The target is the DNA starvation/stationary phase protection protein from Bacillales, possibly a single domain of it.

Target sequence: MAIEHAHSHRHPEESAAITLNHLVANLGVLYVKLHQYHWHVKGPHFFTLHAKFEELYNDTTGYFDSFAERLLQLGERPYSTLQEFNEHAFIKEEVYQQEIHADKMVEDLVNDYRAIRDYTVKGIELAGNEGDTVTEDMLIEYKNNLDFQLWNLQAYLGKDATEGE

Starting minibinder sequence: SEEERRERIREELSRRMLEYLEKKMENLRENGGPFTEEGRKINREIEAEFKDDARAYLREQEAKQ

Structure prediction before any mutation:
């Protein structure tokens, strides 16, 4: 059997750096989405959710910056435009054209946070396999934060943290 | 009803959640919140206190059943 181009078949299809960059894109989208919900939320829990969504987008901004700067430390180029965020994010946003019930906003965020958490877990494994202990530690810390936020969002909905997994 | 009980618990947890969010807002102003190492450490302490408080409250509500 002839040896095929070893470089094309030995190069990983996934990496910690790719994971970080996809997280940058998703956190860029999430930042805007959290502002949308912060602006538009109504109902009996307005004050709590208005404050919670603000806390979430401040939290998101911190990780967004940390992951982009880690990419630079690794010699990689972070995504840095709205076009790149939109092209590489897996979470979805919609134009706010009709009232969205506060509970639906929170349910949507639970789904997004779960997707980001699952992707982050894959990144932890990749960083560990690569011997990139700094990225691995950063992603473990982020996963801990995602679990806390998911518990909060689910508790708001009257659910256990893992309900619906 | 169980639905009314769940809503009362949800309202109280929401109120307690607002209290810890106010502490995080103060931490943001004074220490940089999630944008500094010290602010993140303080936020984790605030979160831990809320977690303990919320769990204690929920155990108390179960004991009333």
């Amino acid at each position: 059997m002839a040896i095929e181009h070893a470089h094309s078949h030995r190069h990983p299809e996934e990496s910690a750096a790719i994971t970080l960059n996809h997280l940058v894109a998703n956190l860029g989208v999430l930042y805007v989405k959290l502002h949308q919900y912060h602006w538009h939320v109504k109902g009996p829990h307005f004050f709590t959710l208005h404050a919670k969504f603000e806390e979430l987008y401040n939290d998101t901004t911190g990780y967004f910056d940390s992951f982009a700067e880690r990419l630079l430390q690794l010699g990689e180029r972070p995504y840095s435009t709205l076009q790149e965020f939109n092209e590489h994010a897996f979470i979805k946003e919609e134009v706010y054209q009709q009232e969205i019930h506060a509970d639906k906003m929170v349910e949507d965020l639970v789904n997004d946070y779960r997707a980001i958490r699952d992707y982050t877990v894959k990144g932890i494994e990749l960083a560990g396999n690569e011997g990139d202990t700094v990225t691995e530690d950063m992603l473990i810390e982020y996963k801990n934060n995602l679990d806390f936020q998911l518990w909060n969002l689910q508790a708001y909905l009257g659910k256990d943290a893992t309900e619906g997994e | 009803s169980e639905e009314e009980r769940r809503e009362r618990i949800r309202e109280e947890l929401s109120r307690r959640m607002l209290e810890y969010l106010e502490k995080k807002m103060e931490n943001l102003r004074e220490n940089g919140g999630p944008f500094t190492e010290e602010g993140r450490k303080i936020n984790r302490e605030i979160e831990a206190e809320f977690k303990d408080d919320a769990r204690a409250y929920l155990r108390e509500q179960e004991a009333k059943q």

All structures and outcomes here were computed, and none has been confirmed by experiment.

## Trial 1: F50M

The starting design served as the first incumbent, the design each change was judged against. Its F50, in helix 2, rested against the target's F148 and W151. F50M was predicted to be strongly deleterious, and the variant could not be placed reliably on the target. Methionine is hydrophobic but flexible, so it probably could not replace a flat, rigid ring beside these aromatic side chains.

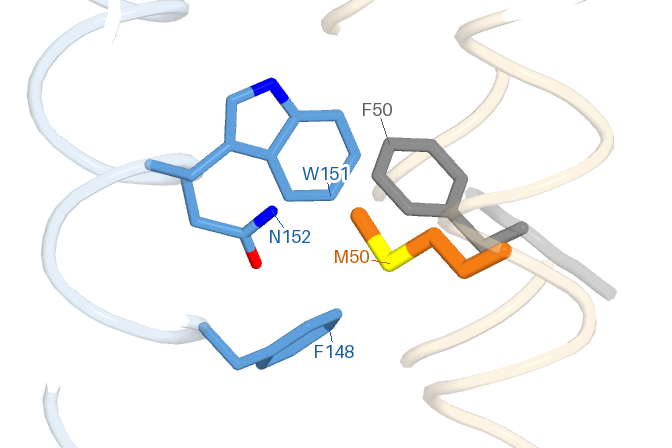
F50M beside target F148, W151 and N152, with the old side chain in gray, the new one in orange and target residues in blue. Each close-up shows one of several predicted models, with close polar atoms joined by dashes; the text goes by what most predictions agree on, which may be fewer bonds.

## Trial 2: L21I

Binder L21, in helix 1, lay against the target's A51, K52 and E55. The change to isoleucine was predicted to be neutral, and the incumbent stayed.

I21 kept the same neighbours, as suits a side chain of equal size and similar hydrophobicity. Binder K24 and R44 gained salt bridges to target D59 and E141, respectively, while binder S14, M17 and L18 lost interactions with target T48. These shifts may have cancelled out.

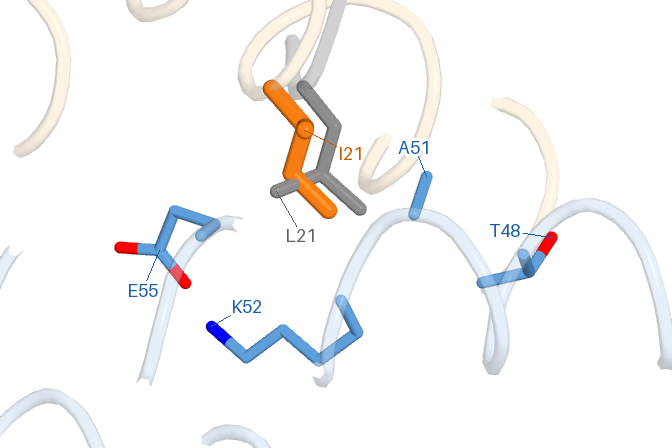
L21I with target T48, A51, K52 and E55.

## Trial 3: K51M

K51M replaced a lysine in the binder's helix 2 that leaned on target W151. It was predicted to be deleterious.

M51 reached target F148 as well as W151, and binder M17 picked up target K52. However, binder S14 lost hydrogen bonds to target H45 and T48, and binder L18 left target F47. The added hydrophobic contact may have come at the expense of helix 1's fit.

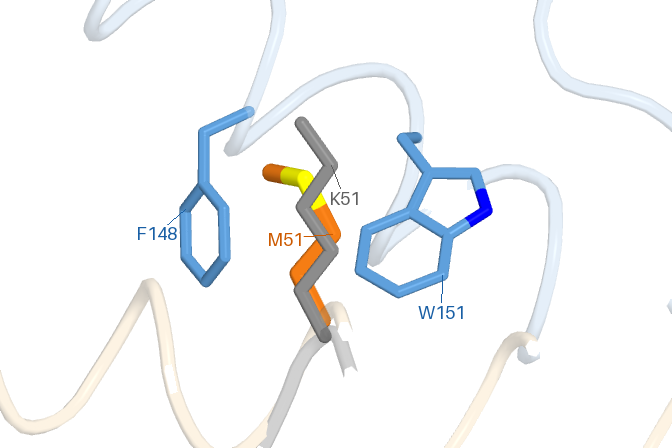
K51M next to target F148 and W151.

## Trial 4: K24G

In helix 1, binder K24 lay along target E55 and formed a salt bridge with it. The prediction for K24G was strongly deleterious, with no dependable bound arrangement. Glycine removes both the charge and the carbon chain, and it tends to destabilize helices. Any of these effects could have contributed.

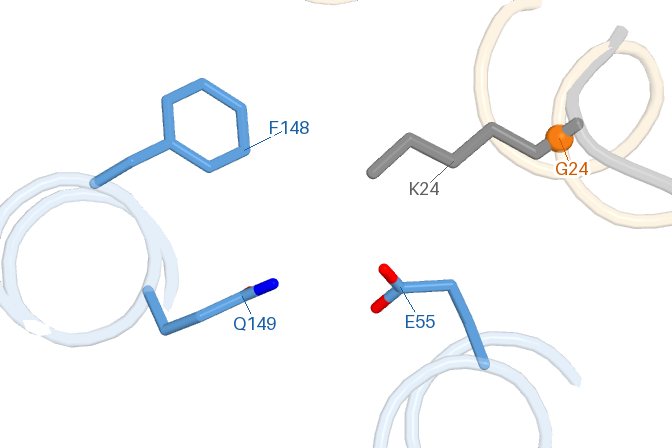
K24G laid onto the earlier design's pose, with target E55, F148 and Q149.

## Trial 5: F50Y

F50Y added a hydroxyl to the binder ring that sat against target F148 and W151. This change was predicted to be strongly beneficial, and the variant became the incumbent.

Y50 kept those aromatic neighbours and also touched target N152, forming a hydrogen bond with it. Elsewhere, contacts were traded: binder R44 gained a salt bridge to target E141, for example, while binder R10 lost a hydrogen bond to target Y156. Together with F50M, this suggested that the site favors a ring, particularly one whose polar tip can meet the asparagine.

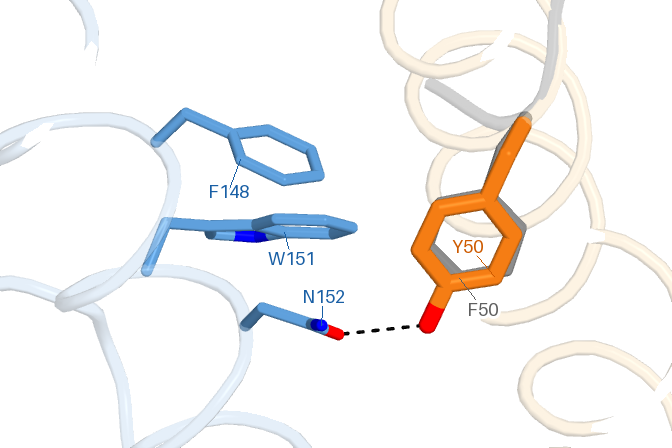
F50Y among target F148, W151 and N152.

## Trial 6: M25R

With Y50 carried forward, M25R altered a helix 1 residue that had no consistent contact with the target. The change was predicted to be deleterious.

R25 formed a salt bridge with target E54, and binder L18 regained target T48, so the contacts did not explain the result. An exposed salt bridge can be worth little once the cost of displacing water and immobilizing a long side chain is paid.

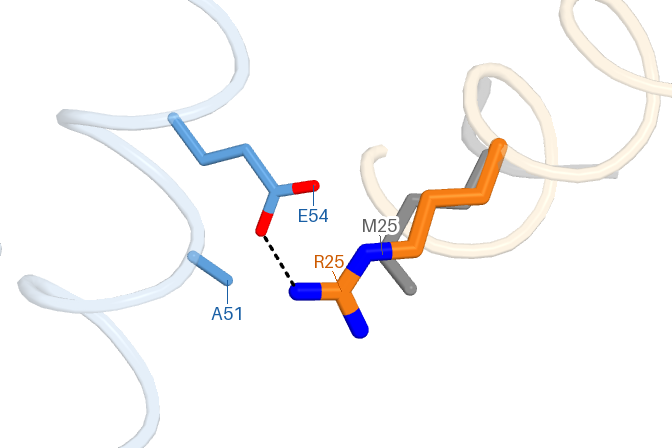
M25R near target A51 and E54.

## Trial 7: A54I

Binder A54, in helix 2, set its methyl group against target W151. Isoleucine here was predicted to be strongly deleterious, and no convincing complex emerged. An alanine that already reaches the target may have little room to grow. The larger, branched side chain probably crowded the tryptophan and kept the helix from seating.

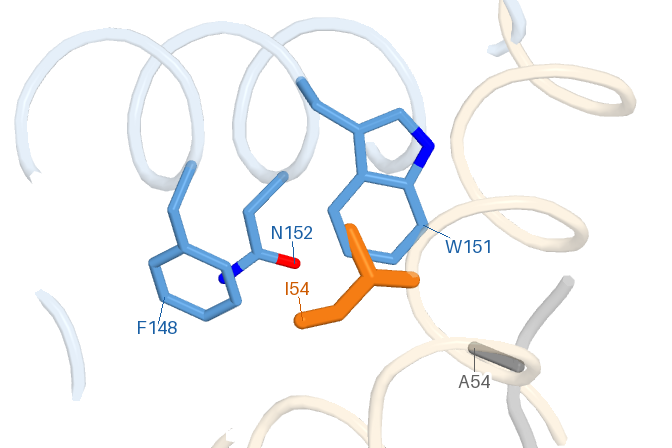
A54I laid onto the earlier design's pose, beside target F148, W151 and N152.

## Trial 8: E47Q

Binder E47, in helix 2, touched target F148 and sat near the like charges of target E55 and D59. E47Q, which kept the shape but removed the charge, was predicted to be deleterious.

Q47 retained F148 and hydrogen-bonded to target N145. Binder Y20 gained contact with target E55 but lost its hydrogen bond to target K52. The glutamate may have helped organize neighbouring side chains in a way that outweighed the apparent repulsion.

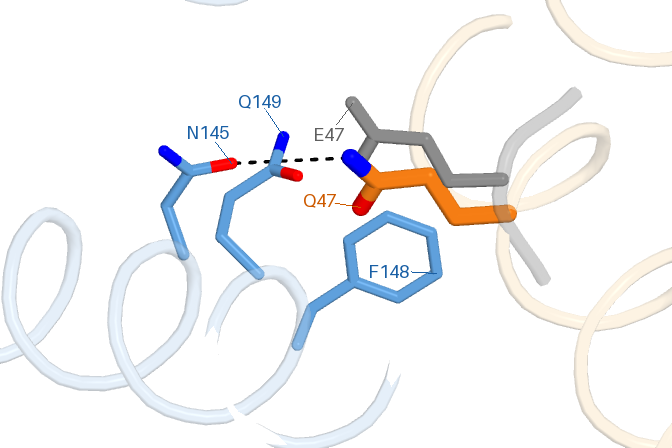
E47Q with target N145, F148 and Q149.

## Trial 9: P34L

P34, in the loop between the binder's helices, nestled against target N58 and D59. P34L was predicted to be strongly deleterious and left the binder's placement uncertain. Proline restricts the backbone, so it may have held the loop in a shape that fitted the target. Leucine would relax that restraint and push a larger hydrophobic group toward polar residues.

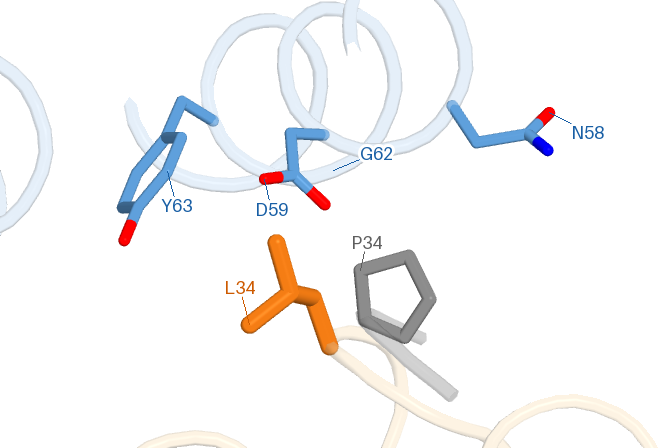
P34L near target N58, D59, G62 and Y63.

## Trial 10: R44Q

From helix 2, binder R44 formed salt bridges with target D59 and E141. Exchanging it for glutamine was predicted to be deleterious.

Q44 hydrogen-bonded to E141, but the salt bridges were gone. A shorter, neutral side chain was probably less able to span these acidic residues and offset their charge.

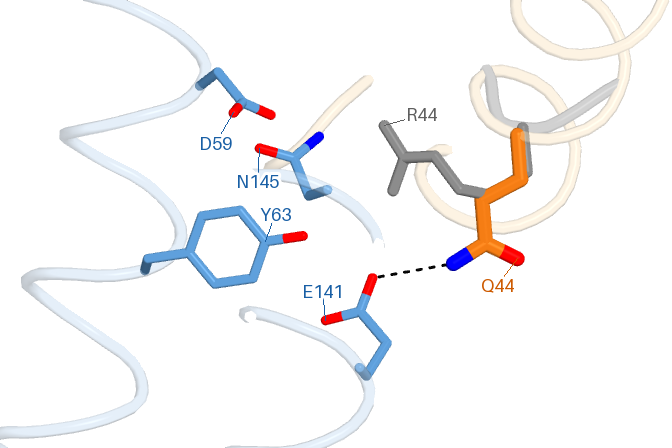
R44Q with target D59, Y63, E141 and N145.

## Trial 11: R10A

Binder R10, early in helix 1, lay against target H45 and Y156, formed a salt bridge with D103 and hydrogen-bonded to the backbone of Y156. For R10A the predicted effect was strongly deleterious, and no trustworthy pose was found. Alanine suits a helix well, so the likely cause was the loss of arginine's reach and charged tip.

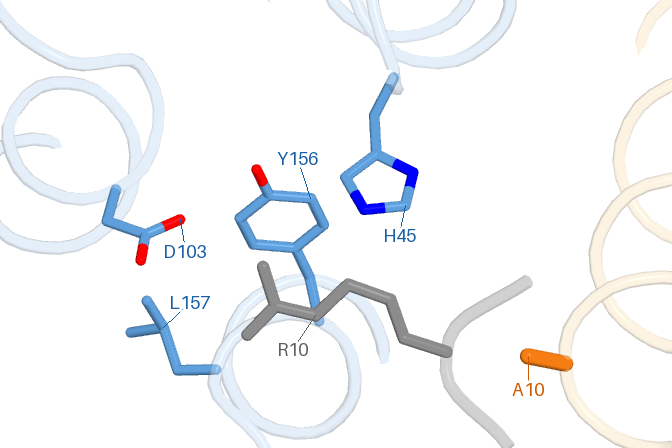
R10A with target H45, D103, Y156 and L157.

## Trial 12: R10G

R10G removed entirely the binder side chain that linked target H45, D103 and Y156. It too was predicted to be strongly deleterious, without a reliable docked position. Glycine may have loosened the helix, but the alanine result suggested that losing the arginine's interactions was enough.

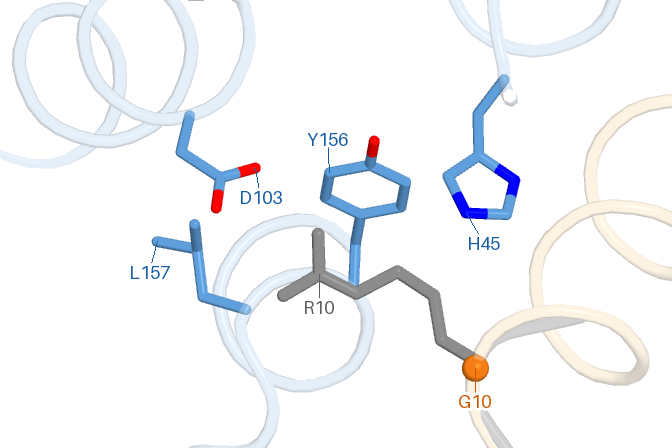
R10G laid onto the earlier design's pose, with target H45, D103, Y156 and L157.

## Trial 13: L18E

In the incumbent, binder L18 in helix 1 rested on target F47. The change to glutamate was predicted to be strongly deleterious, and the complex could not be modelled with confidence. A carboxylate is costly to pull out of water, and the face of a phenylalanine offers no compensation, which probably made it a poor substitute for leucine.

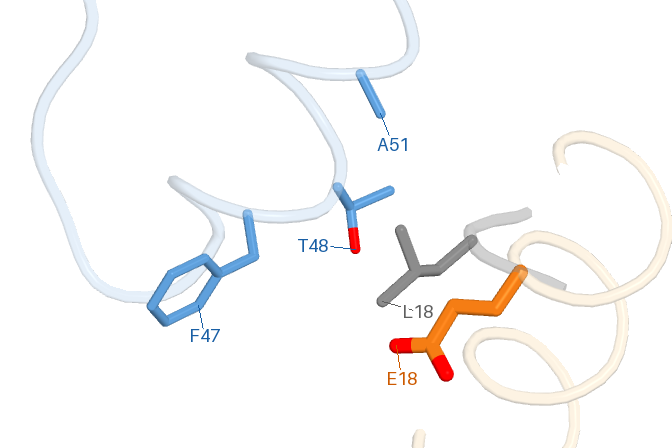
L18E beside target F47, T48 and A51.

## Trial 14: R10Q

R10Q put a fairly long, polar side chain in place of the binder arginine that engaged target H45, D103 and Y156. The predicted outcome was again strongly deleterious.

This variant did adopt a defined pose, but Q10 touched only H45. With the alanine and glycine results, this implied that the position needed the length and positive charge to engage D103 and Y156.

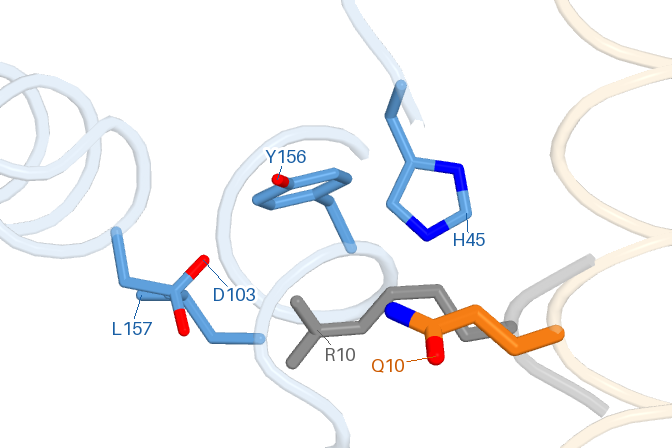
R10Q with target H45, D103, Y156 and L157.

## Trial 15: E47M

E47M offered a hydrophobic replacement for the binder glutamate that touched target F148 near the acidic E55 and D59. It was predicted to be strongly deleterious.

M47 kept F148, but binder Y20 again lost its hydrogen bond to target K52 while gaining contact with E55. Binder R44 also lost its salt bridge to target E141, and binder R55 left target W151. As with glutamine, removing the charge seemed to disturb the surrounding interactions.

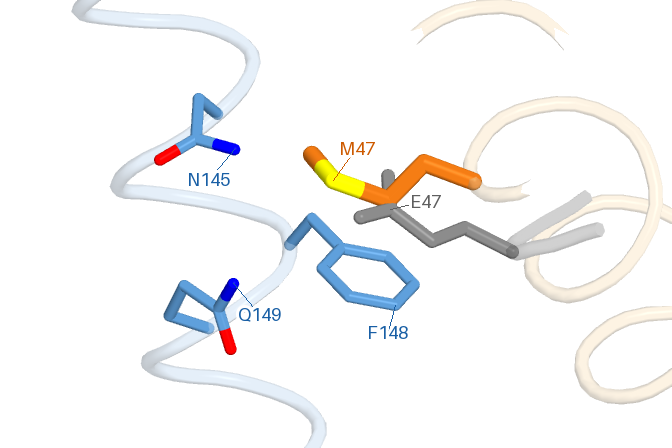
E47M with target N145, F148 and Q149.

## Trial 16: L21I

L21I was tried again, now alongside Y50, with binder L21 still lying against target A51, K52 and E55. This time it was predicted to be beneficial, and the variant took over as incumbent.

I21 kept the same partners, while binder Y20 and M25 both gained contact with target E55. Branching closer to the backbone may have let this stretch of helix 1 settle more snugly. The same change had been neutral with F50, so its value apparently depended on the rest of the interface.

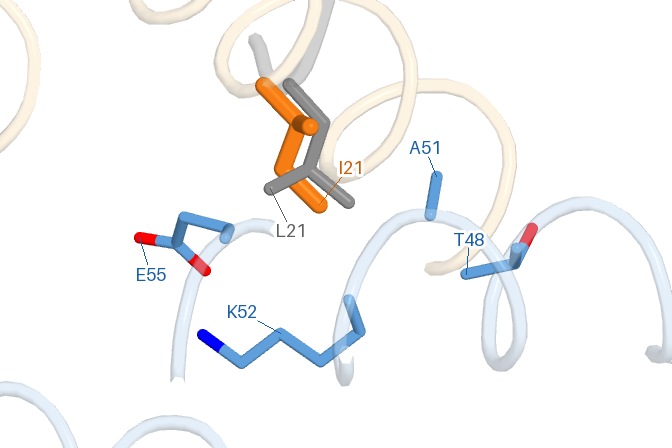
L21I with target T48, A51, K52 and E55.

## Trial 17: E47Q

E47Q was repeated on the incumbent carrying I21 and Y50, where binder E47 still touched target F148 near E55 and D59. The change was predicted to be strongly deleterious.

Q47 again kept F148 and hydrogen-bonded to target N145, but binder L13 lost contact with target A155, and binder K51 with F148. Binder Y20 kept its bond to target K52 this time, so that loss could not be the whole explanation for the earlier results. Why glutamate was preferred remained unclear from the contacts.

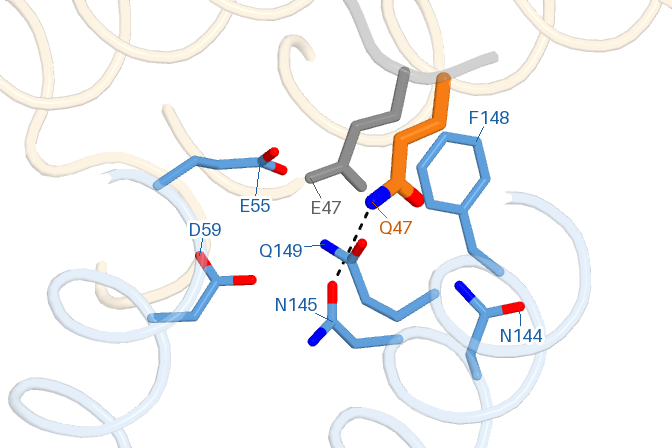
E47Q with target E55, D59, N144, N145, F148 and Q149.

## The final design

The best design overall was the incumbent from trial 16, carrying F50Y and L21I. Its interface was modelled with confidence, and together the changes were predicted to be strongly beneficial relative to the start.

Final sequence: SEEERRERIREELSRRMLEYIEKKMENLRENGGPFTEEGRKINREIEAEYKDDARAYLREQEAKQ

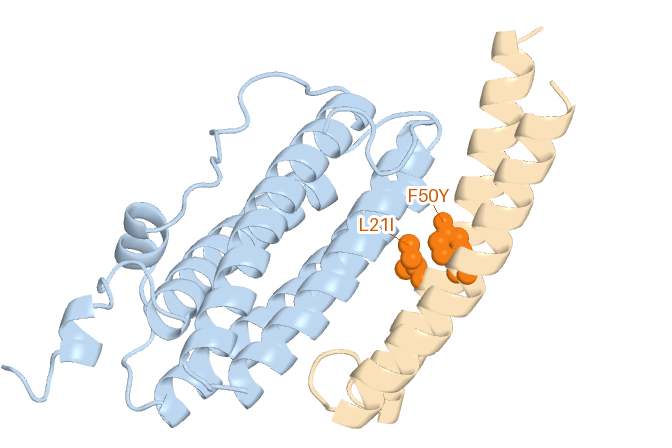
The whole final complex, with the target in pale blue, the binder in pale orange and the side chains that differ from the start as orange spheres.

## What this target wants from a binder

At the target's F148 and W151, the predictions favored an aromatic ring at binder position 50, preferably a tyrosine that could hydrogen-bond to target N152. Nearby, they favored a small alanine at binder position 54 and lysine over methionine at 51.

Along binder helix 1, they favored arginine at position 10 to reach target D103 and Y156, and a hydrophobic residue at 18 near target F47 and T48. Isoleucine suited position 21, against target A51, K52 and E55, once Y50 was present. The acidic patch of target E55, D59 and E141 was best matched by the positive charges of binder K24 and R44, with binder P34 in the loop beside target N58 and D59.

The predictions argued against shortening binder R10, stripping the side chain from K24, enlarging A54, putting an acidic residue at position 18 or swapping the loop proline for leucine. They also cautioned against judging a change by one contact: a new salt bridge from binder position 25 did not help, and binder E47 outperformed both neutral replacements despite its acidic neighbours.